# Substitutions in a minibinder against a bacterial 2Fe-2S ferredoxin-type protein

The target is a bacterial protein containing a 2Fe-2S ferredoxin-type domain, a fold that typically holds an iron-sulfur cluster for electron transfer. The site combines a short helix with nearby loops and the end of the chain, and the binder is a helical miniprotein of 84 residues.

Target sequence: MPDITFLLPDGTEQGFEAPEGVSLMQAATGYGVPGIVADCGGAATCATCHVYVDPAWIGRLPPPEADELERLEFTASERRPTSRLSCRVPLTADLQGLVVQVPDEQW

Starting binder sequence: QNPFMREVNRFIREVRREPTHRVMMSVTMRFTGLVAANSRGMSRRSKDRIKELLHRMRRIVKRGGSAEDYIRDMMEIARIVMNN

Modelled complex:
């Protein structure tokens, strides 16, 4: 169960152990991370689960597919080279210690 | 009967029926996903204009602004999508 740390916009951290095989978004919503929006009817969830992945970890993630890139165009917060949709990040053991930053706006 | 416009019209009806912060926030998130799913092949200029309009819609919701101004911005985005 990898340890995951969310850096929140107010400067605080929220960390927890999360099960492998779920998405980063599922772990975040299950543990009540503020600023990661739950499924909003299935149509727009990807656009509202935007995170910035710590540069030390970005290379361990599979590259984003075309549909993720399309949705990253329209996120509420600035897109950066480290931007991912947390629903597209499967948690695996090699992500132990993963740090992500929650953007200041998701919508 | 264009499927994109059918969904946009459903969102407009939803907002008009209950123009609350909670409903408009939910509609904003769902509409953004719908637009992203219909953005393939769109010019950079159109995408930039849509991003600006989405930002305006979000501000209206956060500041408690006019639901009709919000709907007007949504319709302009829809026009851009339909013309590409």
């Amino acid at each position: 169960m990898p340890d995951i740390t969310f850096l929140l916009p107010d400067g605080t951290e929220q960390g927890f152990e999360a099960p492998e095989g779920v998405s980063l978004m599922q772990a975040a919503t299950g543990y009540g991370v503020p600023g990661i929006v739950a499924d909003c009817g299935g149509a727009a969830t990807c656009a509202t689960c935007h995170v910035y992945v710590d540069p030390a970890w970005i290379g361990r993630l599979p590259p984003p597919e075309a549909d993720e890139l399309e949705r990253l165009e329209f996120t509420a917060s600035e897109r950066r080279p480290t931007s991912r949709l947390s629903c597209r990040v499967p948690l695996t053991a090699d992500l132990q210690g993963l740090v992500v930053q929650v953007p200041d706006e998701q919508w | 009967q264009n499927p994109f416009m059918r969904e946009v019209n459903r969102f407009i009806r939803e907002v008009r029926r209950e123009p609350t912060h909670r409903v408009m926030m939910s509609v904003t998130m769902r509409f953004t996903g719908l637009v992203a799913a219909n953005s393939r092949g769109m010019s950079r200029r159109s995408k930039d204009r849509i991003k600006e309009l989405l930002h305006r819609m979000r501000r209206i919701v956060k500041r408690g602004g006019s639901a009709e101004d919000y709907i007007r911005d949504m319709m302009e985005i829809a026009r851009i999508v339909m013309n590409n």

All structures and outcomes here come from prediction rather than measurement, and real binding may differ.

In the starting complex, the binder's second and third helices face the target. Binder residues Thr32, Ala36, Ser39, Lys47, Ile50, Lys51 and Leu54 surround the target's Phe74, while binder residues His21, Met25, Met29, Arg58, Val61 and Lys62 meet the target's Trp107. Each design is made from, and compared with, the best sequence so far, called the parent.

## Threonine in place of Lys47, histidine in place of Arg58

With threonine in place of Lys47 and histidine in place of Arg58, the target is predicted to be engaged less well than by the parent, here the starting binder. Both positions lie on the third helix. Lys47 rests against the target's Phe74, while Arg58 hydrogen-bonds to that residue's backbone and touches target Ala76 and Trp107. Shorter side chains may fail to reach these partners, but the variant cannot be placed reliably on the target, so its contacts are unknown. Neither substitution is kept.

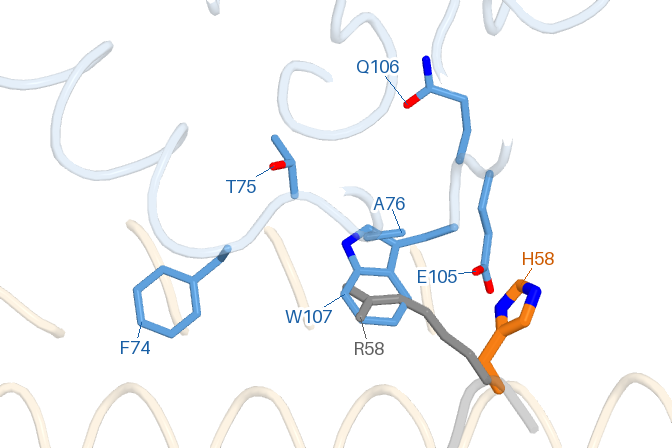
Histidine in place of Arg58 near target Phe74, Ala76 and Trp107, with the old side chain in gray, the new one in orange and target residues in blue. These views use one predicted model apiece and draw its polar contacts as dashes; the text follows the consensus of the predictions, so the two can differ.

## Phenylalanine in place of Ile50, tryptophan in place of Arg58

For the design with phenylalanine in place of Ile50 and tryptophan in place of Arg58, predicted binding deteriorates sharply. In the parent, Ile50 lies against the target's Phe74 and Arg58 spans the gap from there to target Trp107. No dependable arrangement emerges for the variant. The larger rings could crowd the site, and tryptophan is unlikely to reproduce arginine's backbone hydrogen bond. The parent stays.

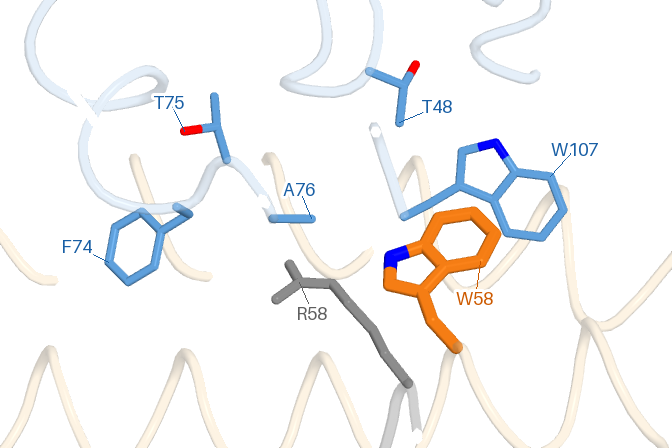
Tryptophan in place of Arg58, with target Thr48, Phe74, Ala76 and Trp107.

## Tryptophan in place of Ile50, isoleucine in place of Leu54

For tryptophan in place of Ile50 and isoleucine in place of Leu54, binding is expected to fall steeply. The original residues, a turn apart on the third helix, both touch the target's Phe74. The new complex is too uncertain to inspect, but both replacements are hydrophobic, which suggests that size and shape also matter around this ring. The pair is discarded.

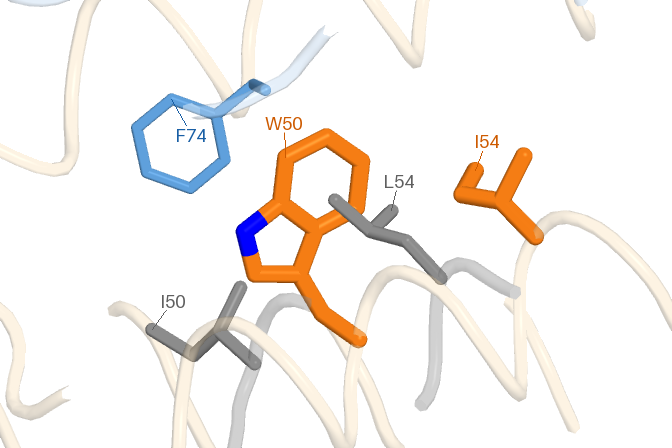
Tryptophan in place of Ile50 and isoleucine in place of Leu54, beside target Phe74.

## Glycine in place of Ala36, tyrosine in place of Lys51

Computationally, the binder carrying glycine in place of Ala36 and tyrosine in place of Lys51 binds far less favorably than the parent. Ala36 sits against the target's Arg71 and Phe74, and Lys51 also borders that phenylalanine. Glycine removes a methyl group and tends to loosen helices, while tyrosine exchanges a flexible, charged chain for a rigid ring. Either could be responsible, and there is no trustworthy structure to consult. Both are dropped.

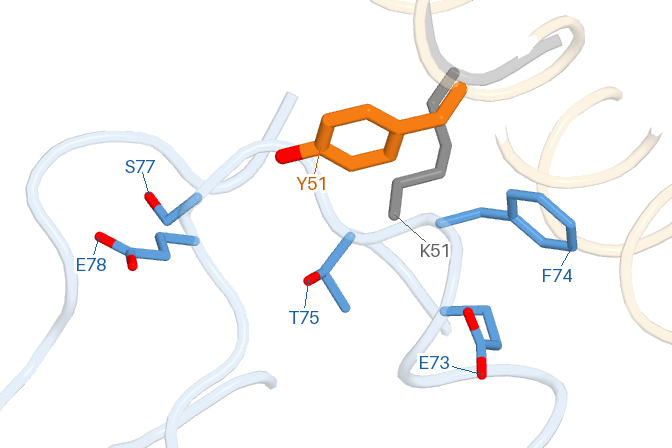
Tyrosine in place of Lys51, with target Glu73, Phe74 and Glu78.

## Lysine in place of Met25

With lysine in place of Met25, the target is predicted to be engaged better than by the parent. This second-helix position touches the target's Trp107 before and after, and elsewhere the binder's Lys51 gains a salt bridge to target Glu73. Lysine can lay its hydrocarbon stem along an aromatic ring much as methionine does, and its positive charge may suit this acidic target. This design becomes the parent.

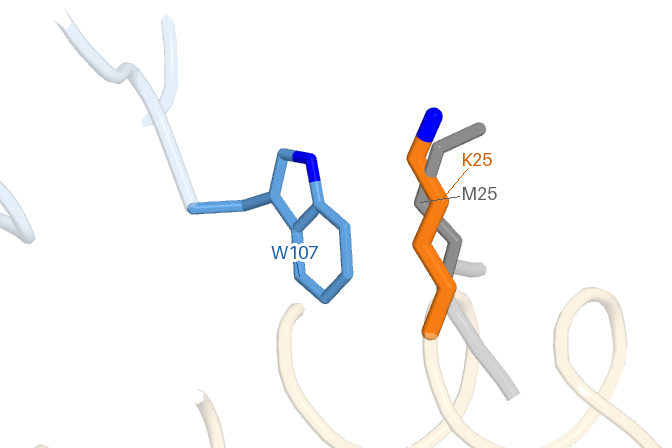
Lysine in place of Met25, beside target Trp107.

## Aspartate in place of Met29, phenylalanine in place of Gly33

For the design with aspartate in place of Met29 and phenylalanine in place of Gly33, modelled binding deteriorates. Met29, on the second helix, touches the target's Val37, Thr48 and Trp107. Aspartate hydrogen-bonds to that tryptophan but brings a negative charge close to target Asp39. Phenylalanine reaches target Thr45 and Arg71, where glycine only grazes the surface.

Other contacts shift too: the binder's Lys25 pairs with target Asp39, while binder His21 and Thr32 lose their aromatic partners. Repulsion and lost packing plausibly outweigh the gains, and neither substitution is kept.

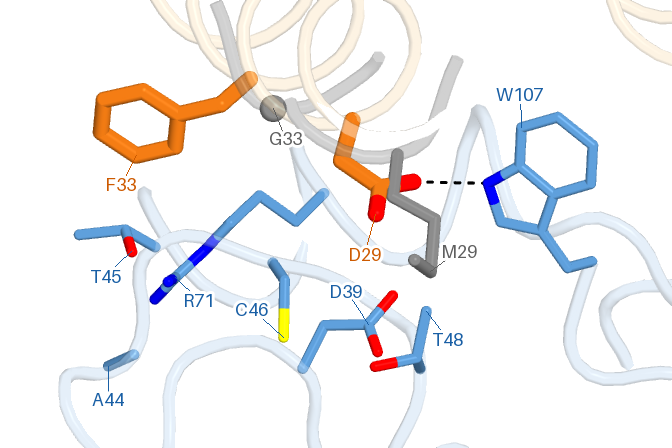
Aspartate in place of Met29 and phenylalanine in place of Gly33, with target Asp39, Thr45, Thr48, Arg71 and Trp107.

## Tyrosine in place of His21, valine in place of Thr32

For tyrosine in place of His21 and valine in place of Thr32, binding is expected to rise. Both second-helix positions keep their target partners, Trp107 and Phe74 respectively. Tyrosine offers a broader ring than histidine, and valine preserves threonine's branched shape while exchanging its hydroxyl for a methyl group. Either could improve packing against an aromatic neighbor, and their contributions cannot be separated. Both join Lys25 in the new parent.

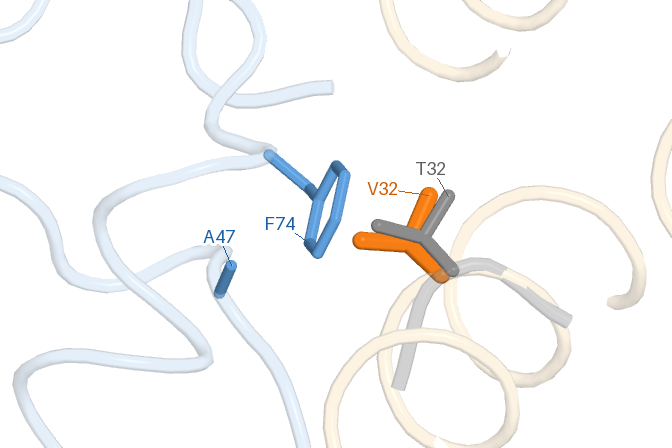
Valine in place of Thr32, with target Ala47 and Phe74.

## Phenylalanine in place of Val32

Computationally, the binder carrying phenylalanine in place of Val32 binds much less favorably than the parent. Valine fits against the target's Phe74, whereas the larger ring hardly meets it. Nearby, target Glu70 loses its salt bridge with the binder's Arg40 and instead engages binder Ser39 and Lys47. The rearrangement suggests that the space is too tight for an aromatic side chain. Valine stays.

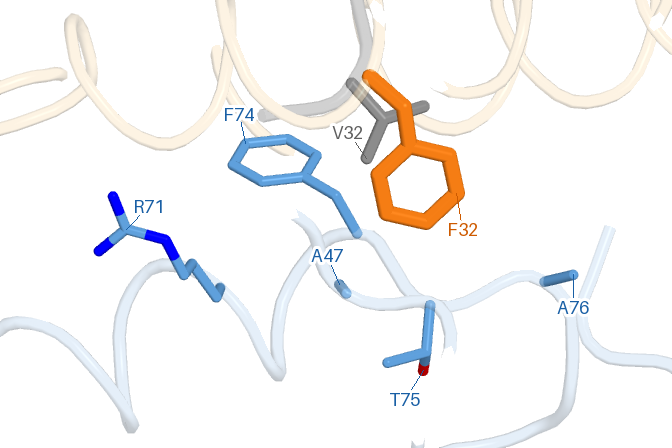
Phenylalanine in place of Val32, with target Ala47, Arg71 and Phe74.

## Methionine in place of Lys25

With methionine back in place of Lys25, the target is predicted to be engaged less well than by the parent. Both side chains touch the target's Trp107, so the contacts alone do not explain the difference. The reversal does show that the preference for lysine survives the arrival of Tyr21 and Val32 in the binder, and lysine is retained.

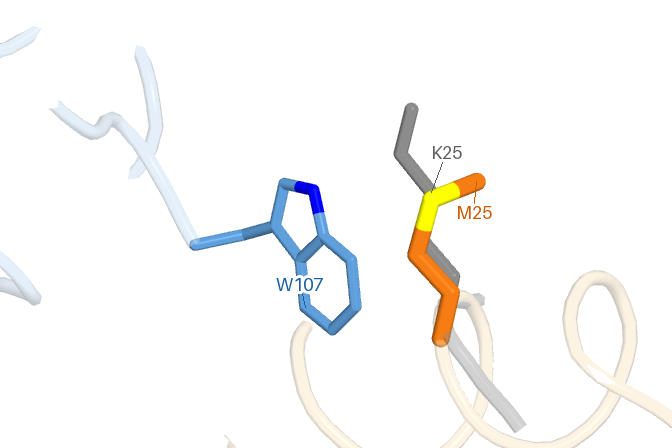
Methionine in place of Lys25, beside target Trp107.

## Asparagine in place of Val32, phenylalanine in place of Leu54

For the design with asparagine in place of Val32 and phenylalanine in place of Leu54, predicted binding deteriorates greatly. Both parent residues press against the target's Phe74. Asparagine instead hydrogen-bonds to its backbone, and the new phenylalanine finds no lasting partner. The binder's Arg58 also moves its hydrogen bond from the backbone of target Phe74 to that of Trp107. A new polar bond apparently cannot repay the lost nonpolar packing, and the parent is unchanged.

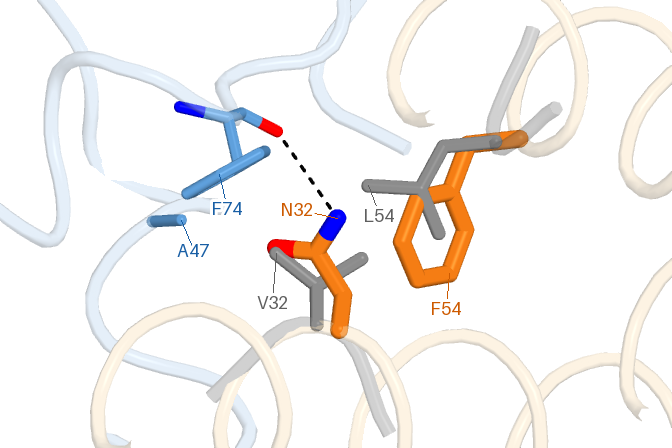
Asparagine in place of Val32 and phenylalanine in place of Leu54, with target Ala47 and Phe74.

## Aspartate in place of Val32

For aspartate in place of Val32, binding is expected to fall sharply. Valine's close contact with the target's Phe74 dwindles to a glancing one. A carboxylate is costly to withdraw from water, and an aromatic neighbor probably offers little compensation. Since both bulk and negative charge fare badly here, the position appears to need a compact, nonpolar residue, and valine remains.

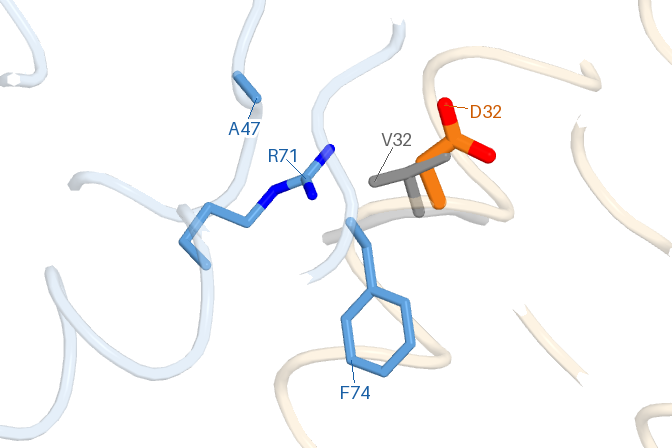
Aspartate in place of Val32, with target Ala47, Arg71 and Phe74.

## Isoleucine in place of Met29

Computationally, the binder carrying isoleucine in place of Met29 binds more favorably than the parent. Methionine at this stage touches the target's Asp39, Thr48 and Trp107. Isoleucine keeps these partners, and the binder's Ala36 gains contact with target Glu70. A stiffer, branched side chain may fill the same space while giving up less freedom of movement on binding. Isoleucine is carried forward in the new parent.

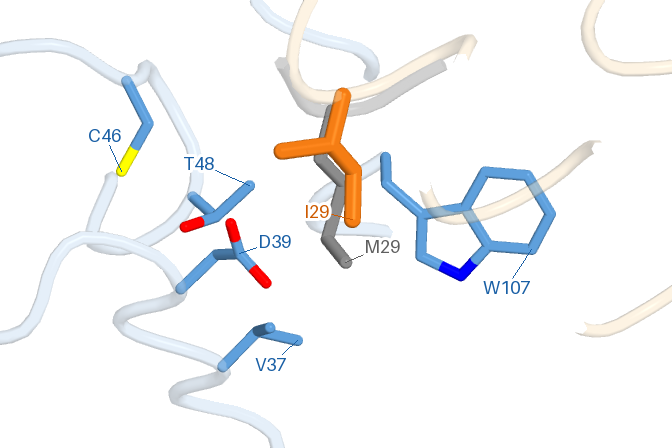
Isoleucine in place of Met29, with target Asp39, Thr48 and Trp107.

## Tyrosine in place of Lys62

With tyrosine in place of Lys62, the target is predicted to be engaged more weakly than by the parent. From the end of the third helix, lysine forms a salt bridge with the target's Glu105, lies against target Trp107 and hydrogen-bonds to its backbone. Tyrosine maintains none of this, which probably explains the decline. Elsewhere, binder Lys47 gains contact with target Phe74, and binder Ala36 parts from target Glu70. Lys62 is kept.

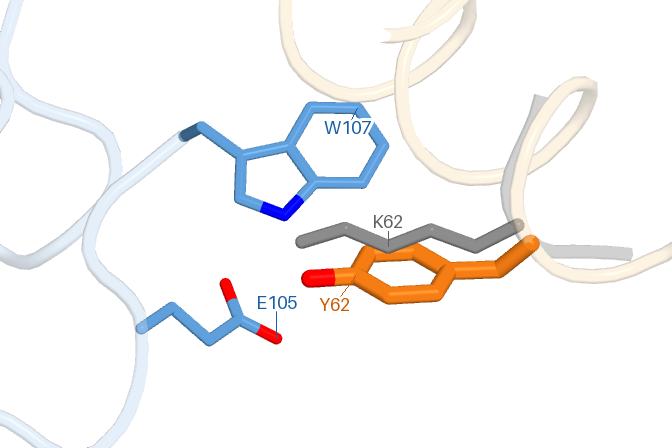
Tyrosine in place of Lys62, with target Glu105 and Trp107.

## Tyrosine in place of Lys25, histidine in place of Lys47

For the design with tyrosine in place of Lys25 and histidine in place of Lys47, modelled binding deteriorates severely. Tyrosine still touches the target's Trp107, and histidine keeps target Glu73 while adding Phe74, although the binder's Ile29 loses target Asp39. These modest changes hardly account for so large a drop. Removing two positive charges opposite an acidic surface may contribute. Neither substitution is adopted.

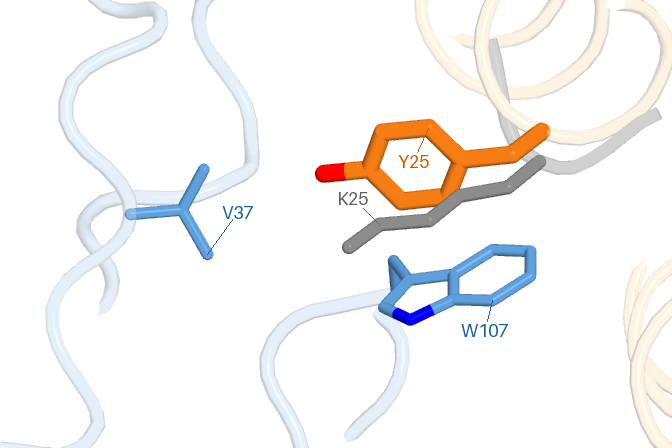
Tyrosine in place of Lys25, with target Val37 and Trp107.

## Proline in place of Ile29

For proline in place of Ile29, binding is expected to fall a long way. Proline keeps contact with the target's Thr48 but loses its Asp39 and Trp107. Along the same helix, binder Tyr21, Val35 and Ala36 separate from target Trp107, Phe74 and Glu70, respectively. Proline lacks the backbone amide hydrogen that a helix relies on, so these scattered losses suggest a distortion of the second helix. Isoleucine stays.

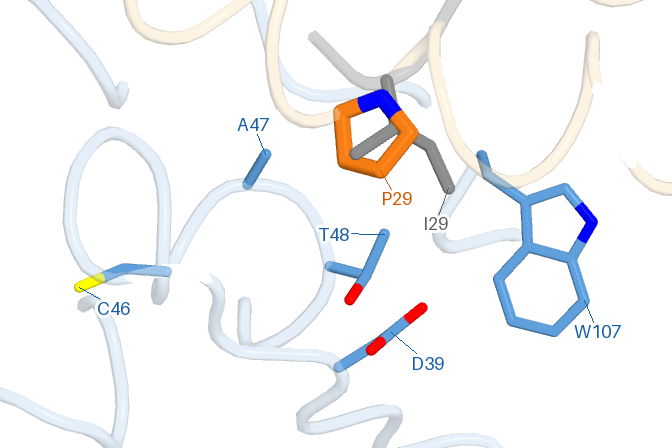
Proline in place of Ile29, with target Asp39, Thr48 and Trp107.

## Tyrosine in place of Leu53

Computationally, the binder carrying tyrosine in place of Leu53 binds comparably to the parent. Neither side chain makes persistent contact with the target from this third-helix position, which probably explains the tolerance. The binder's Lys47 picks up contact with target Phe74 without evident benefit, and the parent is retained.

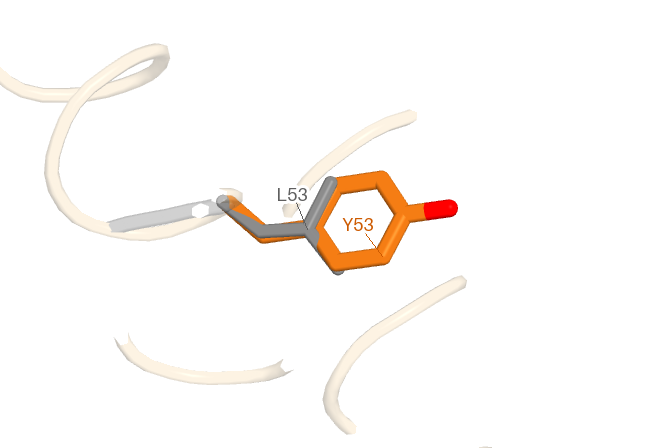
Tyrosine in place of Leu53, with no target residue near enough to be shown.

## Isoleucine in place of Lys47, arginine in place of Met75

With isoleucine in place of Lys47 and arginine in place of Met75, the target is predicted to be engaged about as well as by the parent. Position 47 trades contact with the target's Glu73 for its Phe74, and binder Ala36 loses target Glu70. Position 75, on the binder's fourth helix, has no stable target contact in either form. Lys47 thus seems replaceable, although the arginine restores the overall charge and could mask a cost. The pair is not carried forward.

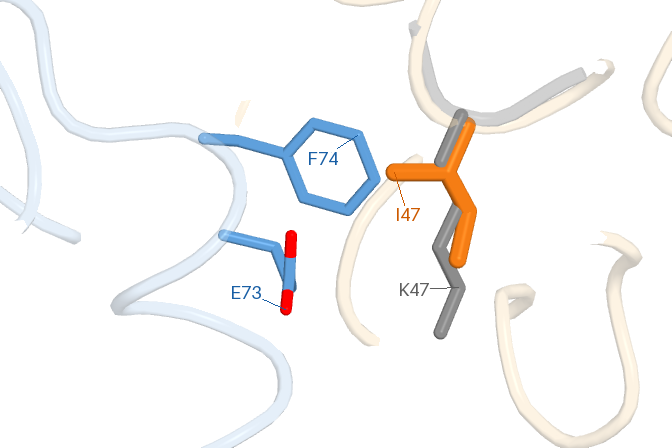
Isoleucine in place of Lys47, with target Glu73 and Phe74.

## Valine in place of Lys62

For the design with valine in place of Lys62, predicted binding deteriorates. Valine still touches the target's Trp107 but forms neither the hydrogen bond to its backbone nor the salt bridge to target Glu105. Binder Arg58 gains a bond to that backbone and binder Lys47 reaches target Phe74, without making up the loss. As with tyrosine here, the missing charged tip is the likely cause, and lysine stays.

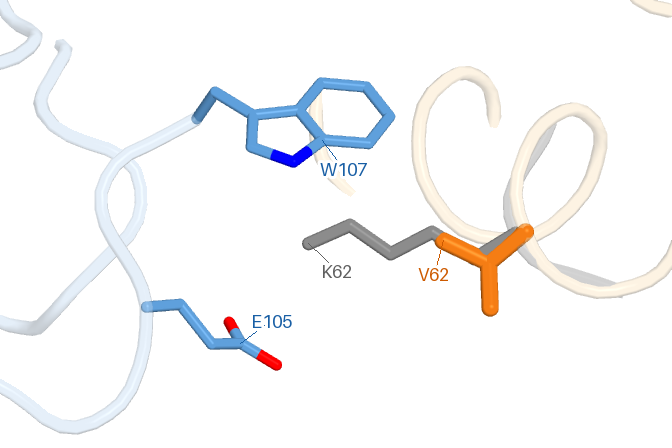
Valine in place of Lys62, with target Glu105 and Trp107.

## The resulting binder

The best design carries tyrosine in place of His21, lysine in place of Met25, isoleucine in place of Met29 and valine in place of Thr32, all along one face of the second helix. It is predicted to bind far better than the starting sequence, and its interface is modelled with confidence.

Final binder sequence: QNPFMREVNRFIREVRREPTYRVMKSVTIRFVGLVAANSRGMSRRSKDRIKELLHRMRRIVKRGGSAEDYIRDMMEIARIVMNN

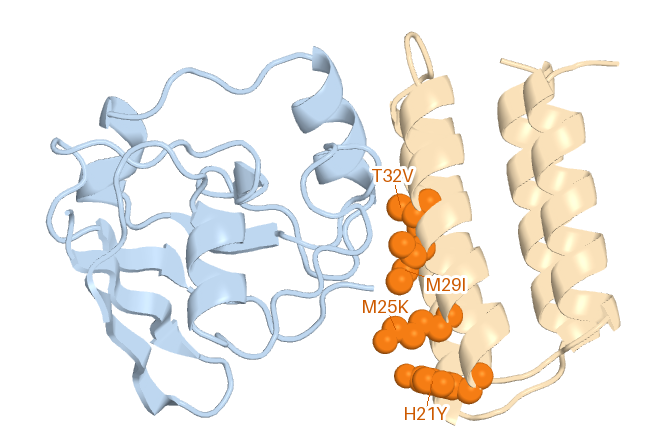
The whole final complex, with the target in pale blue, the binder in pale orange and the side chains that differ from the start as orange spheres.

## What this target wants from a binder

The predictions favor a close fit around the target's Phe74 and Trp107. Around the phenylalanine, they favor small to medium nonpolar side chains at binder positions 32, 35, 36, 50 and 54, with the clearest evidence for valine at 32. Around the tryptophan, they favor lysine at binder position 25 and isoleucine at 29, alongside Val61 and Tyr21, though the tyrosine is supported only jointly with Val32.

Long, positively charged binder residues complete the modelled interface: Lys51 pairs with target Glu73, Arg58 bonds to the backbone of target Phe74, and Lys62 reaches target Glu105 and the Trp107 backbone. Of these, only Lys62 is tested alone.

The predictions disfavor an aromatic ring or negative charge at binder position 32, proline at 29, and loss of lysine at 25 or 62. Paired substitutions also caution, less directly, against large rings at 50 or 54, an acidic residue near target Asp39, and replacing Arg58.